The target was a bacterial DUF3820 family protein: MSPHLPQPPPAGAIPPYDFRSRTLETPVPDPRQLVELVTERMPFGKYQGWVLKDLPEPYLVWFKQKGFPGGHLGQLLQTLYEVKLNGLEPLLEELSRRHRGGSG

The starting antibody Fv, numbered sequentially along each chain: VH: QVQLVQSGAEVKKPGASVKVSCKASGYTFTDYLMNWVRQAPGQGLEWMGWIWPLIGLKNYAQKVQGRVTMTADTSTSTAYMDLRSLRSDDTAVYYCARADVDLDRRYLYALDVWGQGTTVTVSS VL: DIVMTQTPLSLSVTPGQPASISCKSSQSLLYNDRHLLLYWYLQKPGQPPQLLIYEASNRFSGVPDRFSGSGSGTDFTLKISRVEAEDVGIYYCMQTLQEPFTFGQGTKVEIK

Predicted complex (target, then binder):
Amino acid sequence: MSPHLPQPPPAGAIPPYDFRSRTLETPVPDPRQLVELVTERMPFGKYQGWVLKDLPEPYLVWFKQKGFPGGHLGQLLQTLYEVKLNGLEPLLEELSRRHRGGSG
Amino acid sequence: QVQLVQSGAEVKKPGASVKVSCKASGYTFTDYLMNWVRQAPGQGLEWMGWIWPLIGLKNYAQKVQGRVTMTADTSTSTAYMDLRSLRSDDTAVYYCARADVDLDRRYLYALDVWGQGTTVTVSS
Amino acid sequence: DIVMTQTPLSLSVTPGQPASISCKSSQSLLYNDRHLLLYWYLQKPGQPPQLLIYEASNRFSGVPDRFSGSGSGTDFTLKISRVEAEDVGIYYCMQTLQEPFTFGQGTKVEIK
């Protein structure tokens, strides 16, 4: 059961970010962090062991409100929050597919 | 064989633009960042930026921000660096160099394959 | 910007003798408590740079074992156990912890 507190943004409120055809103006996500989001797992809490990209948006909203963890994990969770907020999850799914297809 | 082959030398006047190409072969072009690094005569190496062809993500060194555009054509596996408003201090050899972004492969942005370099001379 | 400082800037070595090059960064190069993002390159005369060492201490494929890298935090060393004629050129350290990616000034290695 995924909590939905708060509601997702209205359609058209945050335009989808198209990485394939545009230069990012700001912020520019670090490609290493994008790869980590599709490979690293949550180390604690309700979703311990889940790949970070799969964390539910309401859980990330909760972290945004209460404060992200310190250190590198917190940076990754904030990046994930921003990716999901801007409707860029298809990027993470493409990276996940390529990582699995390219790995030994 | 992984290979990066760059376009030929260019001579330009101040205020002009130059576009250097870098054709990749022997690997999956979209799986790596393409970096651009330049070297003025008798000087060290200066990073200019990268493009990730898979998703079109780019980042430029602040020193060249506003004058540089990096693009990639995935159908030809070719990266391009366009530098505008050339000045005499842009005279350099320009290199493309690929970097692996996959954390599982241990290379974390190592520039493991370089092109042969393209000499750009900017003179009056 | 992370400043990379190499010493010495020039080194003249008798063939078969060891060489050592220091690289110091203005801040720690440790990423995610696991990866030292420090790299060594050799630029032979008339050639593009080539990767020798990645993540401070790992030899890249095809690099002879006379090359070794070490260090931690902000202090890094490249050693050549027995310098050969083909080792002549300019050695650069580089960091990729943060953009702009930066290189040391280079160390020119020559044979006496």

All structures and outcomes here were computed, and none has been tested by experiment.

## Mutant 1

With VL Y31V/T96S in place, the binder was predicted to fall far below the template, the starting Fv. In CDR-L1, VL Y31 had lain against target R32, E36 and H72 and hydrogen-bonded to E36, a bond valine cannot make. VL T96 had held R32 through a backbone hydrogen bond. No reliable binding mode emerged.

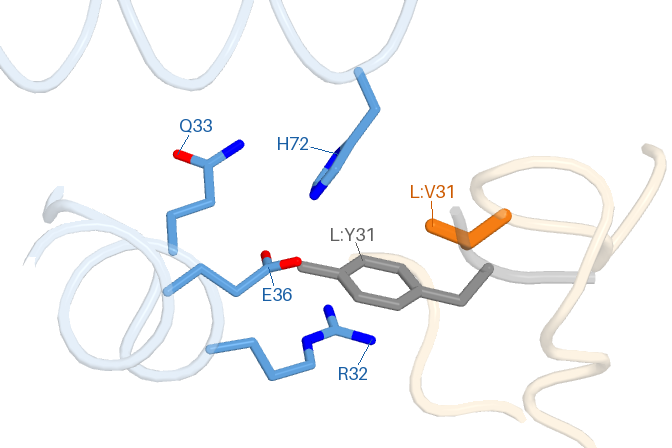
VL Y31V, with the old side chain gray, the new one orange, and target R32, Q33, E36 and H72 blue. The close-ups each come from a single predicted structure, whose polar contacts are dashed; a bond that most other predictions lack is treated as absent in the text.

## Mutant 2

VH W52I/Y109P was predicted to hinder binding severely. VH W52 had covered target P31 and L95, while VH Y109 had met P31 and R32 and hydrogen-bonded to D30. Removing both aromatics probably stripped too much surface from around P31, and the complex could not be modelled confidently.

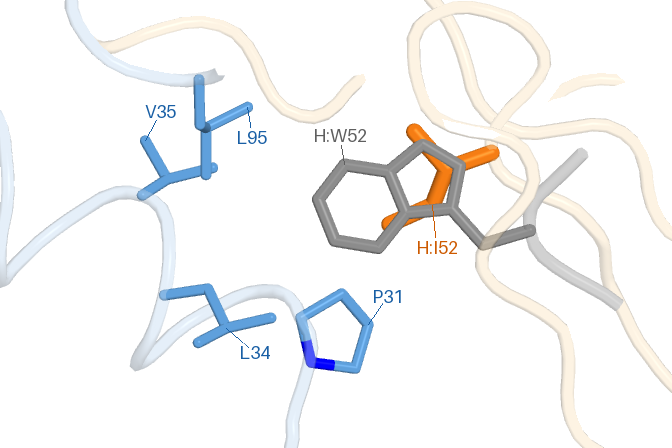
VH W52I beside target P31, L34, V35 and L95.

## Mutant 3

For VH I55T/D102E, the predicted outcome was essentially unchanged affinity. VH T55 kept target L91 but gave up F19, whereas the longer VH E102 reached a hydrogen bond with target H99. Contacts with target V28, P29 and P31 also lapsed, so gains and losses may have cancelled.

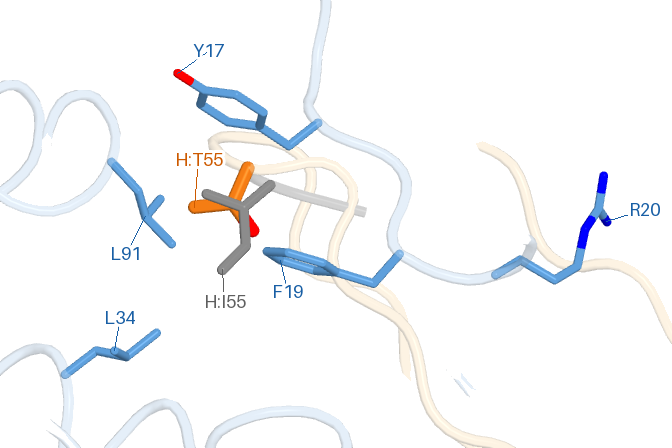
VH I55T near target F19, L34 and L91.

## Mutant 4

With VH L33Y/L103E, the binder was expected to bind much less tightly, and no dependable pose was found. VH L33 had rested on target P31, and VH L103 on R32 and E36. Tyrosine may have crowded the proline, or glutamate may have been repelled by E36.

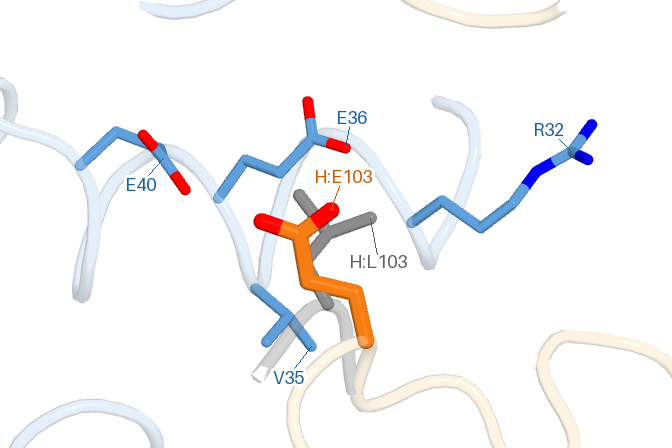
VH L103E near target R32, V35, E36 and E40.

## Mutant 5

The binder with VH K58N/L103N was predicted to bind about as avidly as the template. VH N58 abandoned target T23, and VH N103 only grazed E36 where leucine had met both R32 and E36. Neither original side chain seemed essential.

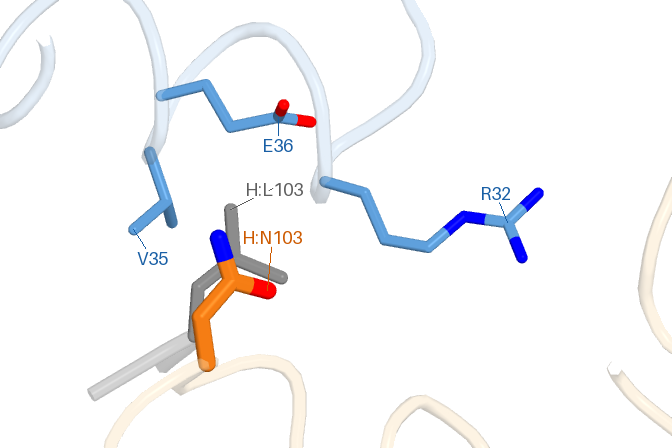
VH L103N near target R32, V35 and E36.

## Mutant 6

With VH G56Y and VL Y31H in place, the modelled binder underperformed the template. VH Y56 leaned on target R20, but glycine's backbone hydrogen bond with F19 disappeared. VL H31, shorter than tyrosine, missed target E36 and merely brushed R32 and H72. Either loss could have been responsible.

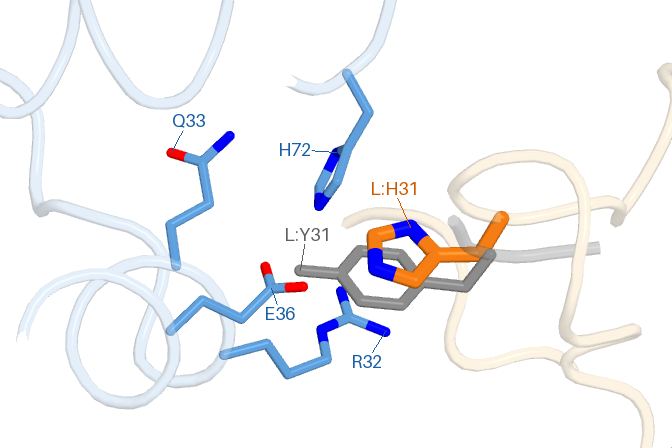
VL Y31H beside target R32, E36 and H72.

## Mutant 7

The pairing of VH T30N with VL R34A was computed to be binding-neutral. VH N30 lost threonine's hydrogen bond to target R98, and VL position 34 had no lasting contact before or after. That bond apparently mattered little.

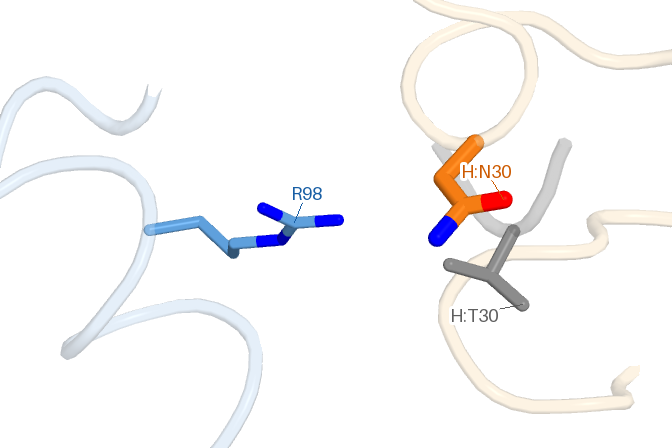
VH T30N beside target R98.

## Mutant 8

For VH K58T/V101P, the prediction was a gain of affinity, and this mutant became the template. VH T58 let go of target T23. In CDR-H3, VH P101 kept valine's contact with target P31 and added V35, while VH W52 gained L34 and VH D102 settled against V35. Proline restricts the backbone and may have braced the loop against this nonpolar stretch of helix, although its effect was not isolated. The gain came despite VH D104 approaching the like-charged target E40.

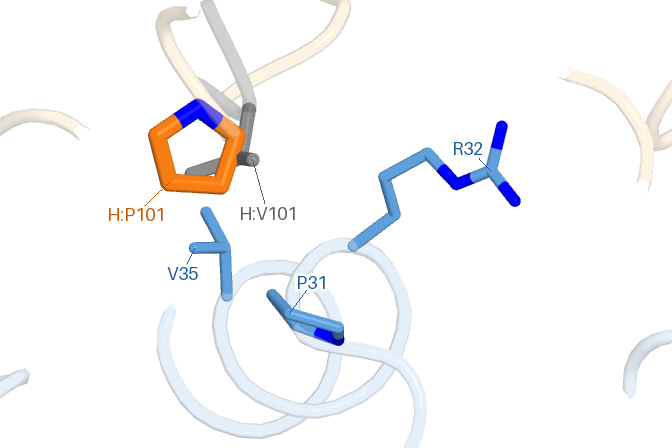
VH V101P against target P31, R32 and V35.

## Mutant 9

With VH L33F/N59Y, binding was expected to be far weaker, and no convincing complex formed. The original side chains had fitted against target P31 and V28, respectively, and the rings may have been too bulky. Both aromatics tried at VH 33 thus accompanied large losses, though neither was tested alone.

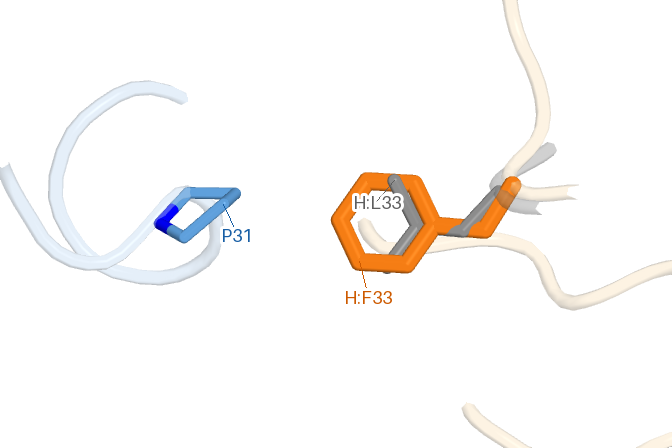
VH L33F beside target P31.

## Mutant 10

The binder carrying VH P101Y and VL Y31S was predicted to bind much less avidly than the template. VH Y101 still met target P31 and V35, but the pose shifted. VL S31 lost target E36 and H72 and scarcely reached R32. All three replacements of VL Y31 had now fared poorly, suggesting that its reach and hydroxyl mattered, although each had a partner mutation.

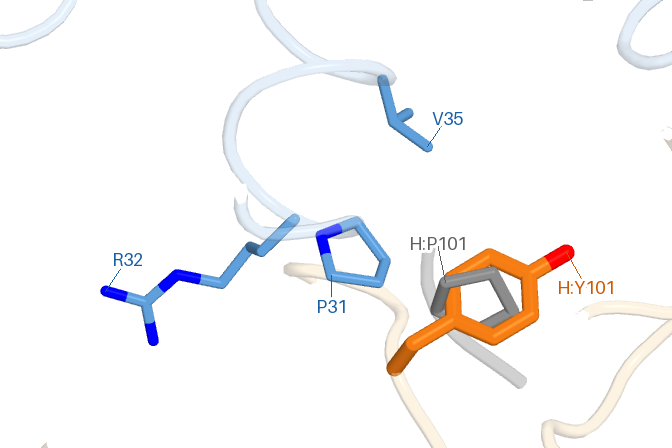
VH P101Y near target P31, R32 and V35.

## Mutant 11

With VH T30N/P101T in place, the binder fell short of the template in the prediction. VH N30 again lost the bond to target R98, and VH T101 only skimmed P31 and V35. VH W52 released target L34, and VH D102 lost V35 and its hydrogen bond to H99. Since VH T30N had been tolerated earlier, removing the proline was the likelier cause.

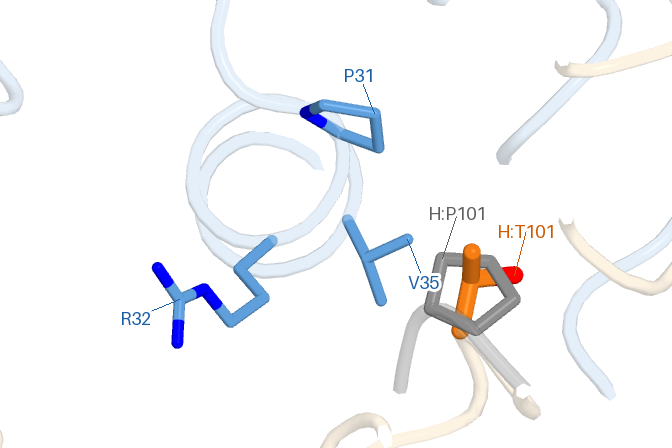
VH P101T near target P31, R32 and V35.

## Mutant 12

VH D102V/Y109Q was predicted to hinder binding. VH V102 could not hydrogen-bond to target H99 and hardly met V35, while VH Q109 retained little of tyrosine's contact with R32. Packing on target P31, L34 and L95 also loosened. A new salt bridge from VH R105 to target E40 apparently did not compensate.

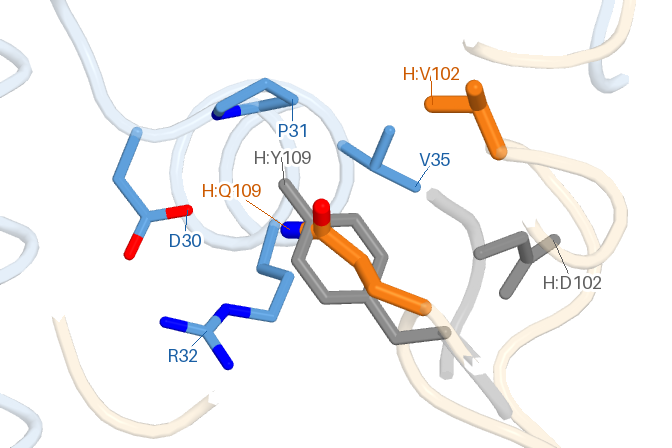
VH D102V/Y109Q near target D30, P31, R32 and V35, with the old binder superposed on the new pose.

## Mutant 13

For VH T30P/I55V, the computed affinity was about unchanged. VH P30 gave up the hydrogen bond to target R98, and VH V55 still rested on L91. Like threonine before it, a smaller branched side chain seemed sufficient at VH 55.

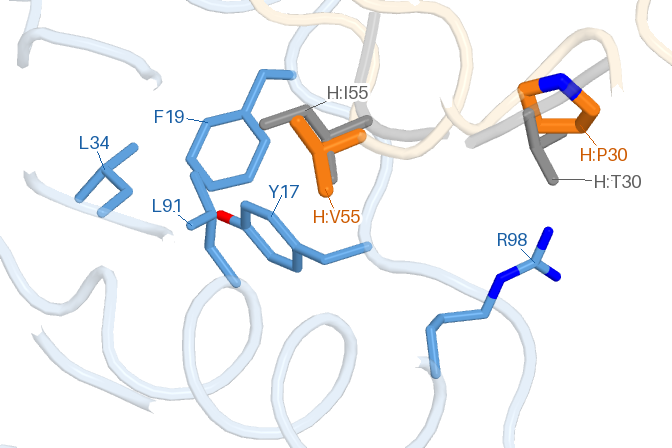
VH T30P/I55V near target F19, L34, L91 and R98.

## Mutant 14

With VH G56N and VL F101Y, the binder was expected to bind more tightly, and it became the template. Neither position had made steady contact in the preceding template. VH N56 now lightly touched target Y17, D18 and F19, and VL Y101 brushed R32. VL T96 gained a hydrogen bond to target R32 as VL L97 lost its backbone bond there. The added polar groups may have suited these sites, but such faint contacts did not clearly explain the gain.

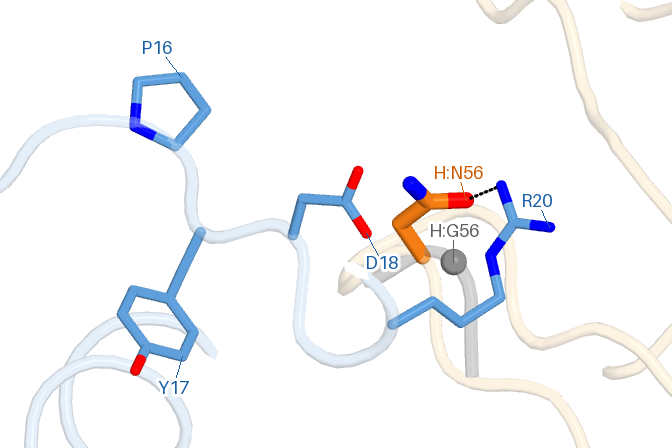
VH G56N near target P16, Y17, D18 and R20.

## Mutant 15

The binder with VH D102E/R105H was predicted to bind far less avidly than the template. VH E102 kept the hydrogen bond to target H99 but lost aspartate's packing on V35 and H99, and VH H105 lost arginine's marginal contact with H99. Glutamate had been tolerated in mutant 3, so the longer chain may have fitted poorly only beside VH P101. Alternatively, removing the arginine's charge near acidic target E40 may have been costly.

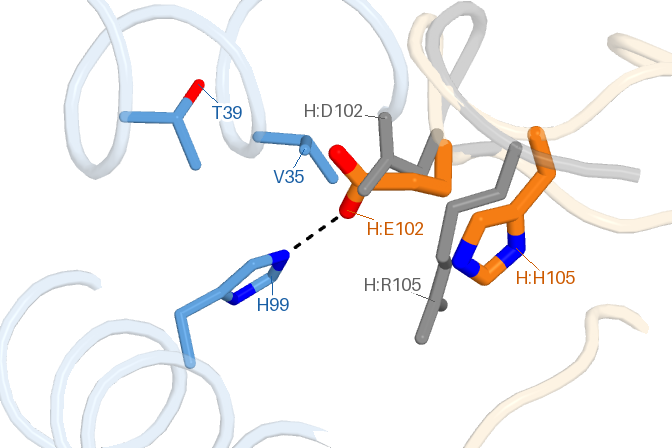
VH D102E/R105H near target V35, T39 and H99.

## Mutant 16

With VH T58K/P101V in place, reversing mutant 8, the binder was predicted to underperform the template. VH 58 stayed peripheral, while VH V101 made only glancing contact with target P31 and V35. As in mutant 11, VH W52 lost target L34 and VH D102 lost V35 and its bond to H99, supporting the idea that proline organized its neighbours.

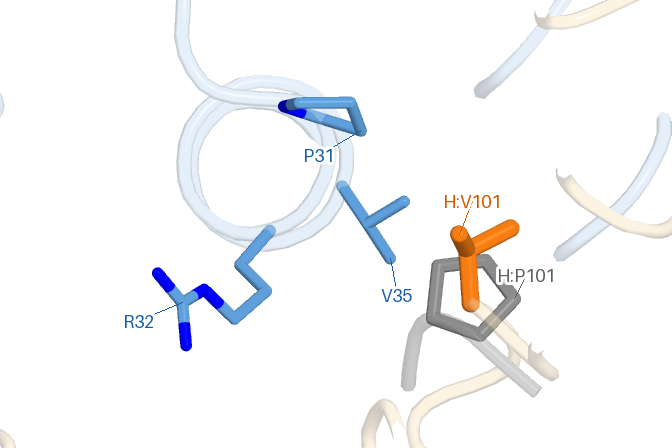
VH P101V near target P31, R32 and V35.

## The final design

Mutant 14 was the best overall, carrying VH G56N/K58T/V101P and VL F101Y. Its interface was confidently modelled, and its predicted binding far exceeded that of the starting Fv.

Its sequence was: VH: QVQLVQSGAEVKKPGASVKVSCKASGYTFTDYLMNWVRQAPGQGLEWMGWIWPLINLTNYAQKVQGRVTMTADTSTSTAYMDLRSLRSDDTAVYYCARADPDLDRRYLYALDVWGQGTTVTVSS VL: DIVMTQTPLSLSVTPGQPASISCKSSQSLLYNDRHLLLYWYLQKPGQPPQLLIYEASNRFSGVPDRFSGSGSGTDFTLKISRVEAEDVGIYYCMQTLQEPYTFGQGTKVEIK

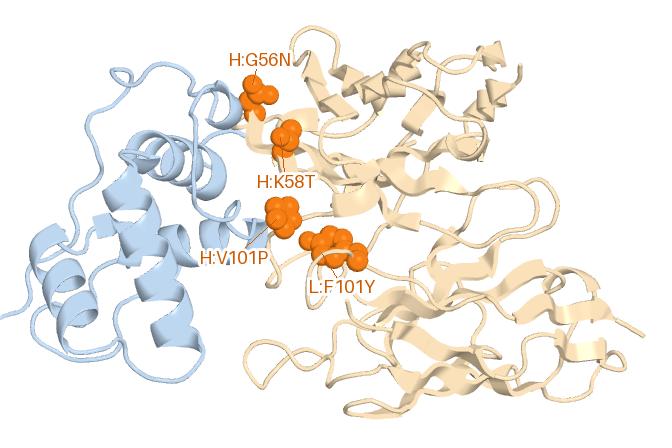
The final complex, with the target pale blue, the binder pale orange and side chains changed from the start as orange spheres.

The predictions favored a close nonpolar fit around target P31, L34, V35 and L95, supplied by leucine at VH 33, tryptophans at VH 50 and 52, and proline at VH 101. Beside this patch, they favored aspartate at VH 102 for target H99, tyrosine at VL 31 for E36 and H72, and VH Y109 and VL T96 against R32. Small polar residues at VH 56 and 58 and tyrosine at VL 101 accompanied the gains, while VH 30 and 55 tolerated the changes tried.

With the caution that every mutation came in a pair, the predictions argued against aromatics at VH 33, against shrinking VH W52, VH Y109 or VL Y31, and against replacing VH P101 or disturbing VH D102 and R105 once that proline was present.